Nanobody substitutions against archaeal elongation factor 1-beta

Target sequence: MNGMGRLITRVKIMPADIDVNLDALVEKVKGKMPDGVQVKRYSKEPIAFGINALLLDMVMDEDTADTDSLEEGLRSIDGVGEVEIVSMSRESARL

Starting nanobody (VHH) sequence: EVQLVESGGGLVQAGGSLRLSCVASGINLSRRSNAWYRQPPGNERDWVATILGRIAFYADSVKGRFTVSRDNAKNTLYLQMNSLEPEDTATYYCWDAKSKIWGQGTLVTVSS

Here is the predicted structure of the unmutated complex.
């Protein structure tokens, strides 16, 4: 039994083409996340003039976190190109 | 029918150079995210480089040695590989992010 709380997984998503609307893409992501995974916040990271990547903070249960499945799921969404796990952290530790 | 066809792989000595091509049909590569991935023998497929519009991104292991480019008139993605090392040995695949289509791959073998 793991009572250590939840993971915040920061994911960087490159758009599949330069015409992708990132706000609309976030809504697609939210609609396709499995149980136990939520988008907590997002931002747009400039990568070139007029082109942004999508940066997502995703909350996941530590017990059931499966980052391989998360990446595959995200890569399958229309408008998503490359997906990178940037970092993972715990919200808090209880000992 | 959408196809991506890689070519240009082969055997090359360490320190050498090789240029890979990926010709697309059935889609127009312009403005898209297109990428090169590679799969070393017995390992998972790893990201190498991406071109999105006109902007290129590289894995740390290939920065400064590899260059991705795209010729929109020829609908062709390129990977110029310089200063090749034995660890660059892999099957190289091109990928179109929008269509989610992969090519069949081209084998690059770098001998020491």
């Amino acid at each position: 039994m793991n009572g250590m709380g939840r993971l915040i997984t920061r994911v960087k998503i490159m758009p599949a083409d330069i015409d992708v609307n990132l706000d609309a893409l976030v809504e697609k992501v939210k609609g396709k996340m499995p149980d136990g995974v939520q988008v907590k916040r997002y931002s747009k990271e400039p990568i070139a003039f007029g082109i942004n990547a999508l940066l997502l903070d995703m909350v996941m249960d530590e017990d059931t976190a499966d980052t391989d499945s998360l990446e595959e799921g995200l890569r399958s969404i229309d408008g998503v190109g490359e997906v990178e796990i940037v970092s993972m952290s715990r919200e808090s530790a209880r000992l | 029918e959408v196809q991506l066809v890689e070519s240009g792989g082969g055997l090359v000595q360490a320190g050498g150079s090789l240029r890979l091509s990926c010709v697309a049909s059935g889609i127009n590569l312009s403005r898209r995210s297109n990428a090169w991935y590679r799969q070393p023998p017995g390992n998972e497929r790893d990201w190498v480089a991406t071109i999105l519009g006109r902007i290129a991104f590289y894995a740390d292991s290939v920065k400064g040695r590899f260059t991705v480019s795209r010729d929109n008139a020829k609908n062709t993605l390129y990977l110029q590989m310089n200063s090749l090392e034995p660890e660059d040995t892999a099957t190289y695949y091109c990928w179109d992010a929008k269509s989610k289509i992969w090519g069949q791959g081209t084998l690059v073998t770098v001998s020491s």

The site on the target runs from M14 to D19, a strand leading into an acidic loop. It also takes in the nonpolar strand residues I47, A48 and I51, and the stretch from R75 at a helix end to E82. Numbering is sequential along each chain and follows no antibody scheme. All structures and outcomes here are computed predictions, untested by experiment. Each mutant is made from the parent, the best design so far, and compared with it.

For F57→L in CDR2, the predicted binding verdict is unfavorable. The binder's F57 rests against target M14 and I47, whereas the mutant has no reliable pose. Leucine is also hydrophobic, but may lack the reach and flat face needed to cover this patch.

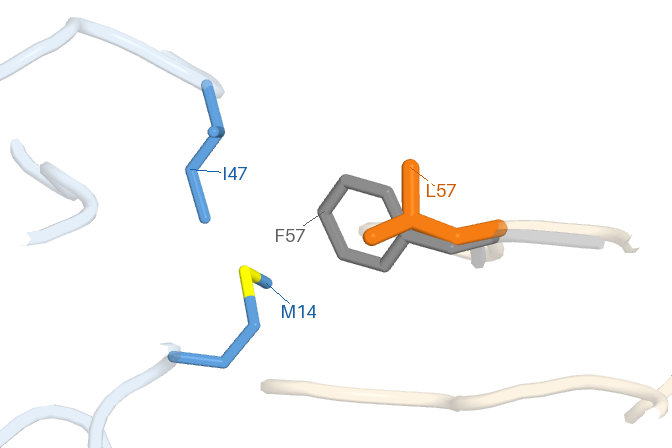
F57→L beside target M14 and I47, with the old side chain gray, the new one orange and target residues blue. Here and below, any dashes link polar atoms that lie close in one sampled model; only those that persist from model to model count as bonds in the text.

Per the model, R31→H in CDR1 probably lowers affinity sharply. The binder's R31 makes a backbone-to-backbone hydrogen bond with target I18, packs against it and forms a salt bridge with D19. The mutant cannot be placed confidently. Histidine, shorter and mostly uncharged, is presumably a poor partner for the aspartate.

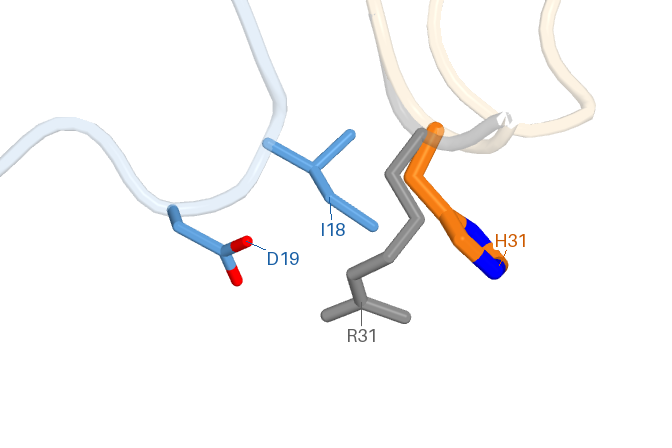
R31→H near target I18 and D19, with the mutant laid onto the parent's pose.

Following I55→T in CDR2, predicted affinity increases, and this mutant becomes the parent. Both side chains pack on target A48. Elsewhere, target E82 gains a hydrogen bond from binder Y37 and loses one from binder S33. Threonine keeps the branched shape with less hydrophobic surface, which may suit so small a partner, though the rearrangement at E82 could also contribute.

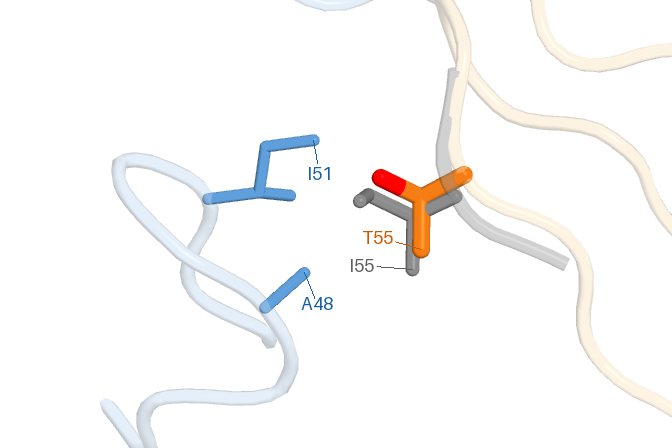
I55→T with target A48 and I51.

Upon R31→P, the complex is predicted to form far less readily. No dependable pose remains to replace the arginine's contacts with target I18 and D19. Proline constrains the loop and has no backbone NH, but what it shares with histidine is the loss of a long, positive side chain, the likelier common cause.

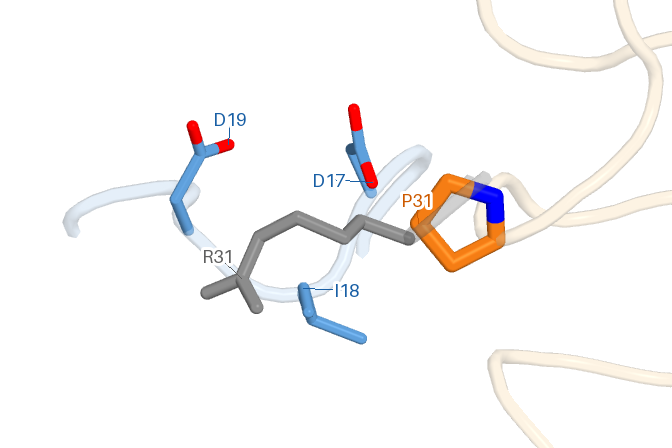
R31→P with target D17, I18 and D19.

The model places K98→M, in CDR3, far below the parent. The lysine forms a salt bridge with target D17. In the mutant, the binder adopts a different pose and methionine only grazes target D63. A nonpolar side chain has little to offer the acidic loop, which may be why the original arrangement is lost.

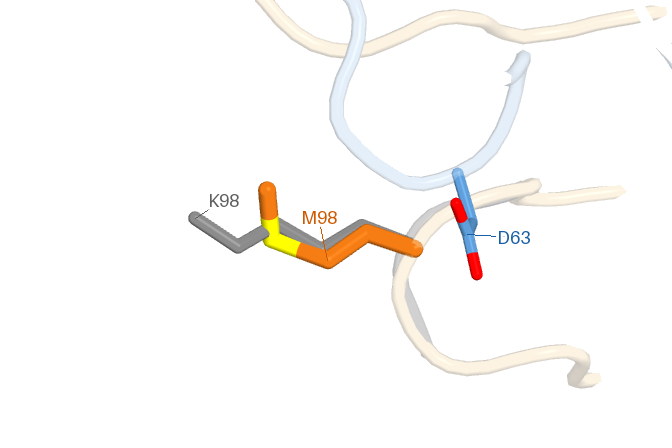
K98→M near target D63, with the parent laid onto the mutant's pose.

Looking at R54→A in CDR2, the computed verdict is favorable, and the substitution is carried forward alongside T55. Neither arginine nor alanine makes a lasting contact with the target, so the contacts do not explain the gain. An indirect effect on the loop's shape is possible.

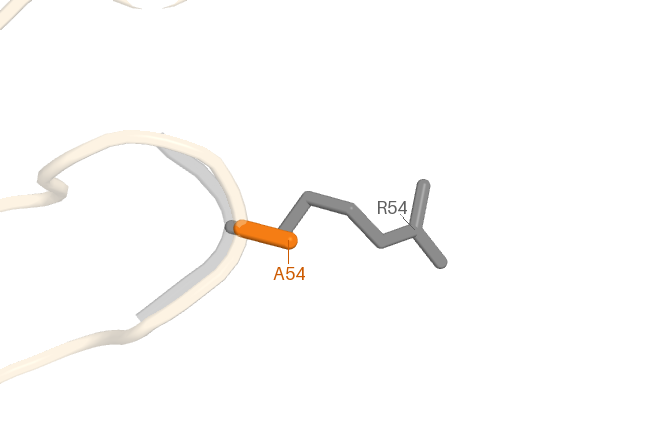
R54→A, with no target residue close enough to draw.

According to the model, L52→I in CDR2 probably leaves affinity about the same, and the parent keeps leucine. Both isomers pack against target P15, D17, I18 and I51, although binder K100 loses its packing on target S76 in the mutant. This largely nonpolar spot appears to accept either branching pattern.

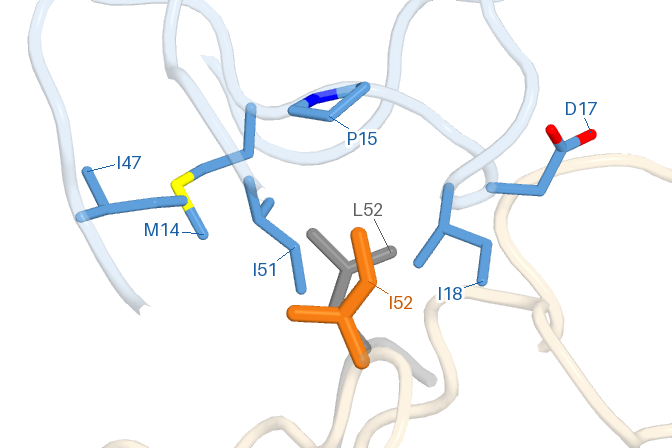
L52→I among target M14, P15, D17, I18, I47 and I51.

With T50→W in CDR2, expected affinity falls steeply. The threonine hydrogen-bonds to target E82, while tryptophan gives up that bond and lies against target M14 and I47. Binder R32 loses contact with target D17, and binder A97 replaces W95 against target G81. The new hydrophobic packing seems not to make up for the lost bond and the disturbed neighbors.

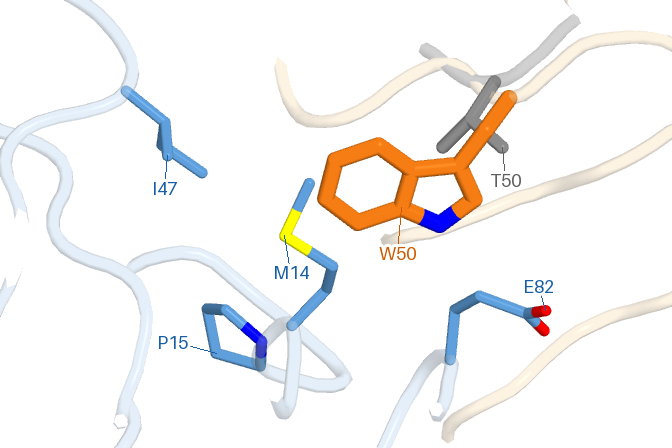
T50→W with target M14, P15, I47 and E82.

Upon K100→L in CDR3, the modelled complex forms much less readily. The lysine hydrogen-bonds to the backbone of target R75, I77 and V80 and packs on S76. Leucine keeps only the packing. Backbone carbonyls exposed at the end of a helix are good partners for an ammonium group, and a hydrocarbon side chain cannot donate to them.

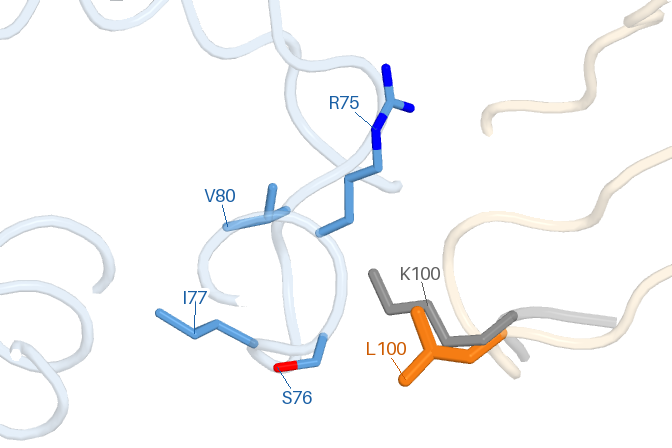
K100→L with target R75, S76, I77 and V80.

S33→R, in CDR1, ranks far below the parent in the prediction. Like serine, arginine packs on target A16 and keeps the backbone hydrogen bond to it, and it also reaches M14 and G81. However, binder T50 loses its bond to target E82, binder F57 leaves target M14, and binder A97 replaces W95 at target G81. The long, charged side chain probably displaces its neighbors, and it makes no salt bridge with E82 in return.

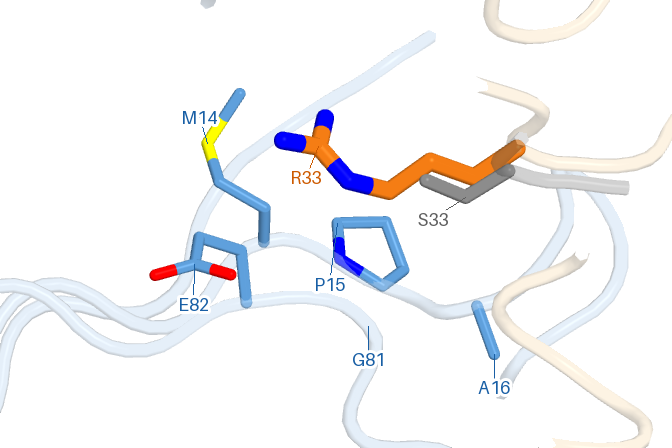
S33→R with target M14, P15, A16, G81 and E82.

For F57→D, the predicted verdict is strongly unfavorable. The ring's packing on target M14 and I47 gives way to a salt bridge with target K12, but the aspartate also sits near the like charge of target E84. Binder E44 comes similarly close to target D68. Binder L52 and W95 pick up target M14 and R75, respectively, while binder R32 leaves target D17. The salt bridge appears to be poor compensation for lost aromatic packing and added repulsion.

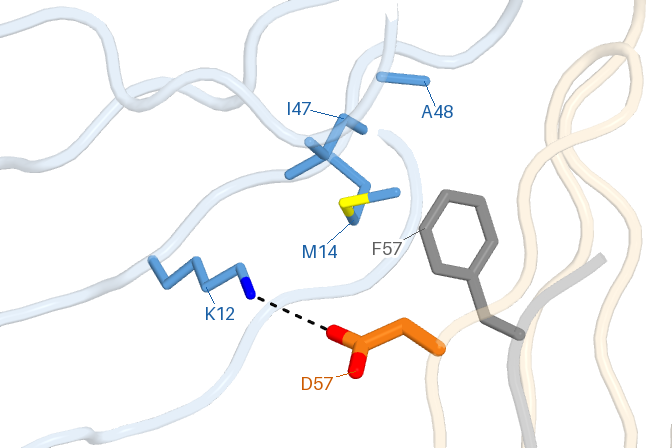
F57→D with target K12, M14, I47 and A48.

Per the model, F57→G probably weakens binding greatly. Glycine leaves no side chain to cover target M14 and I47, and the pose becomes uncertain. Together with the leucine and aspartate mutants, this suggests that the patch needs a large hydrophobic face.

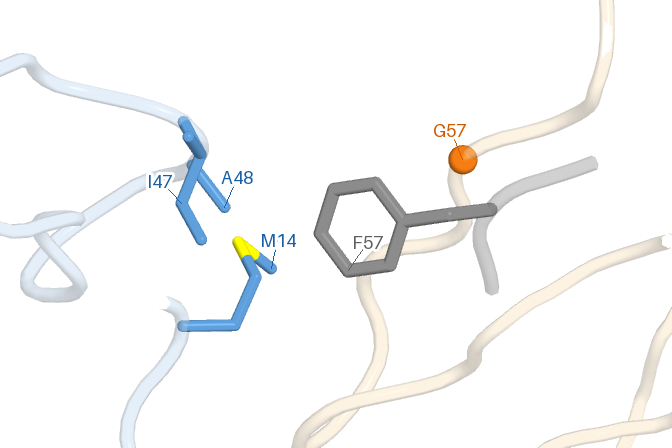
F57→G with target M14, I47 and A48.

Following S33→L, computed affinity rises, and the new parent carries L33, A54 and T55. Leucine preserves the backbone hydrogen bond and packing with target A16 and adds packing on M14 and E82. Binder A97 also gains contact with target G81. There is apparently room here that serine leaves empty and that leucine, unlike arginine, fills without dislodging its neighbors.

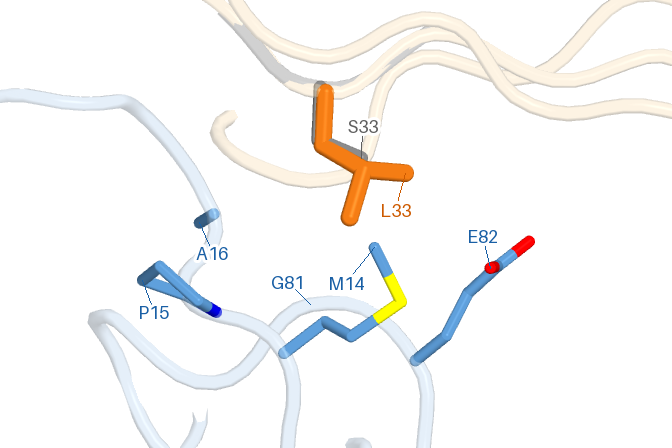
S33→L with target M14, P15, A16, G81 and E82.

Upon A97→Y in CDR3, the complex is expected to form far less readily. The alanine sits against target A16 and G81, and the tyrosine mutant has no trustworthy pose. Such small target residues allow a close approach, probably leaving no space for a ring.

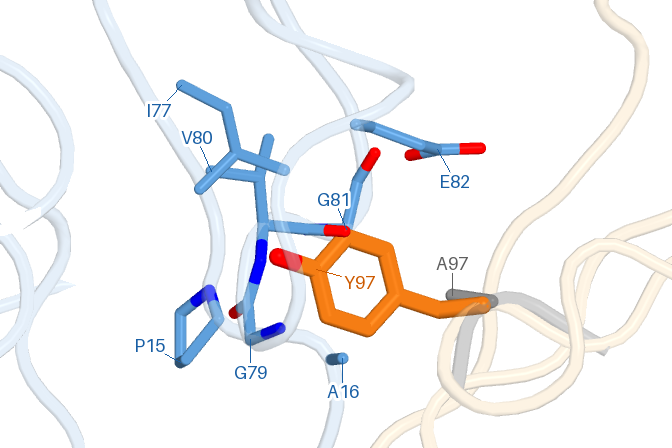
A97→Y laid onto the parent's pose, with target P15, A16, I77, G79, V80, G81 and E82.

Made again on the parent carrying L33, K100→L is predicted to rank far below that parent. The hydrogen bonds to the backbone of target R75, I77 and V80 disappear, and leucine now merely brushes R75. Binder L33 gains packing on target G81, but this does not rescue the mutant. Seeing the loss in both backgrounds supports a need for the lysine's polar tip.

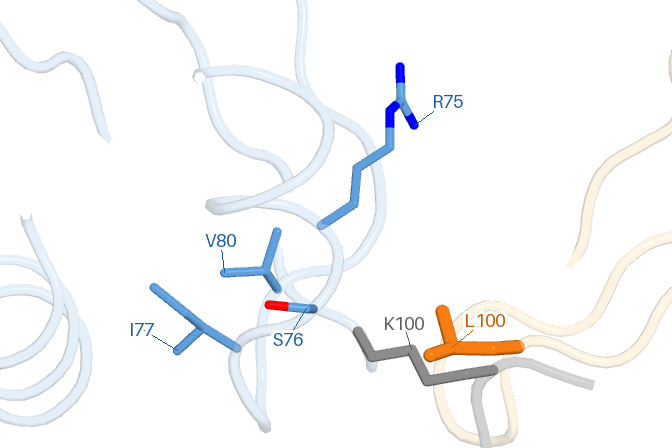
K100→L in the L33 background, with target R75, S76, I77 and V80.

Looking at L52→P, the modelled verdict is very unfavorable. Leucine's packing on target P15, D17, I18 and I51 shrinks to glancing contact with M14, I18, I47 and I51. Binder K98 takes over from R32 in packing on target D17. Proline probably cannot fill the space that leucine and isoleucine occupy, and it may also distort CDR2.

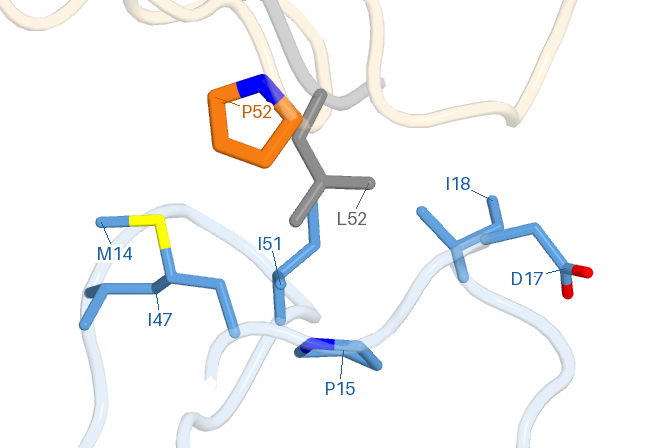
L52→P among target M14, P15, D17, I18, I47 and I51.

The model suggests that K98→T leaves affinity roughly unchanged, so the parent retains lysine. The salt bridge with target D17 is exchanged for a hydrogen bond to the backbone of target A16. The charge therefore looks dispensable. Threonine may succeed where methionine did not because it still offers a polar contact, though the two were tried on different parents.

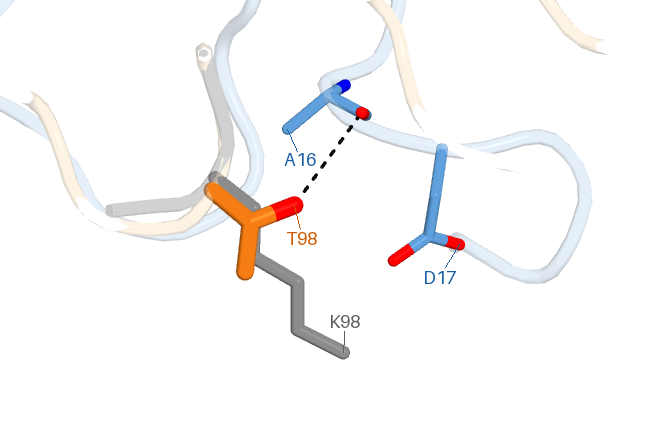
K98→T with target A16 and D17.

With A97→F, predicted affinity drops sharply. The alanine's close fit against target A16 and G81 is replaced by a pose that cannot be trusted. Phenylalanine lacks tyrosine's hydroxyl yet fares similarly, which points to the bulk of the ring as the problem.

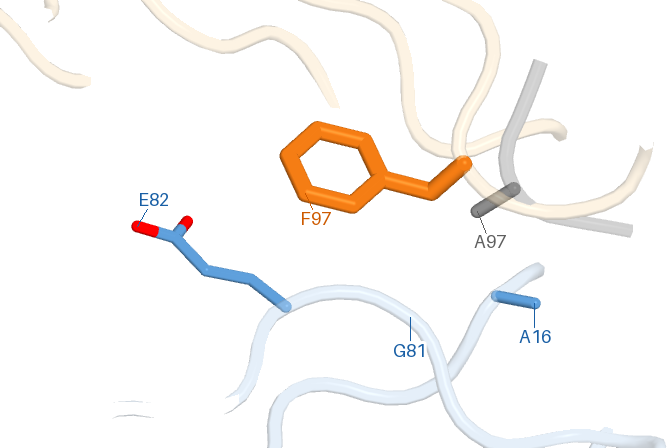
A97→F with target A16, G81 and E82.

The best design overall combines S33→L, R54→A and I55→T. It is predicted to bind far better than the starting nanobody, with a confidently modelled interface.

Final sequence: EVQLVESGGGLVQAGGSLRLSCVASGINLSRRLNAWYRQPPGNERDWVATILGATAFYADSVKGRFTVSRDNAKNTLYLQMNSLEPEDTATYYCWDAKSKIWGQGTLVTVSS

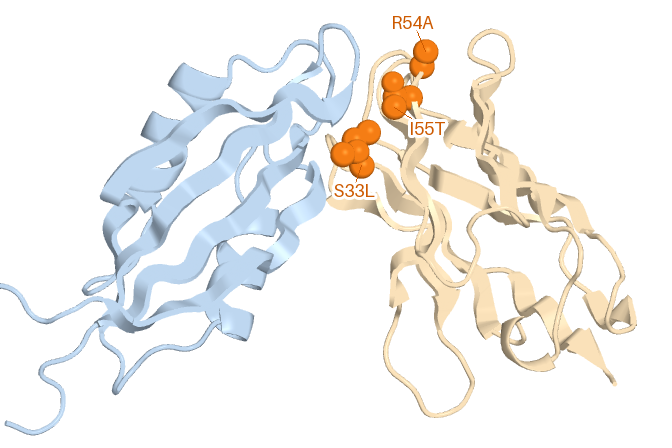
The final complex, with the target pale blue, the binder pale orange and the side chains that differ from the start as orange spheres.

Against this target, the predictions favor a hydrophobic center with specific polar contacts around it. On the binder, the center is leucine at 33 against target M14, A16 and E82, leucine or isoleucine at 52 against target P15, D17, I18 and I51, and phenylalanine at 57 over target M14 and I47. Around it, binder R31 pairs with target D19, binder K100 bonds to the target backbone at R75, I77 and V80, and binder T50 bonds to target E82, joined in the final design by framework residues Y37 and W47. Binder position 98 appears to need a polar side chain, lysine or threonine, and position 97 a small one. Threonine is preferred to isoleucine at 55, and alanine to arginine at 54.

The predictions argue against large rings at binder positions 50 and 97, arginine at 33, proline at 31 or 52, and smaller or acidic replacements for F57. They also disfavor histidine at 31, methionine at 98 and leucine at 100, each of which gives up a positive charge facing a carboxylate or the backbone of the target.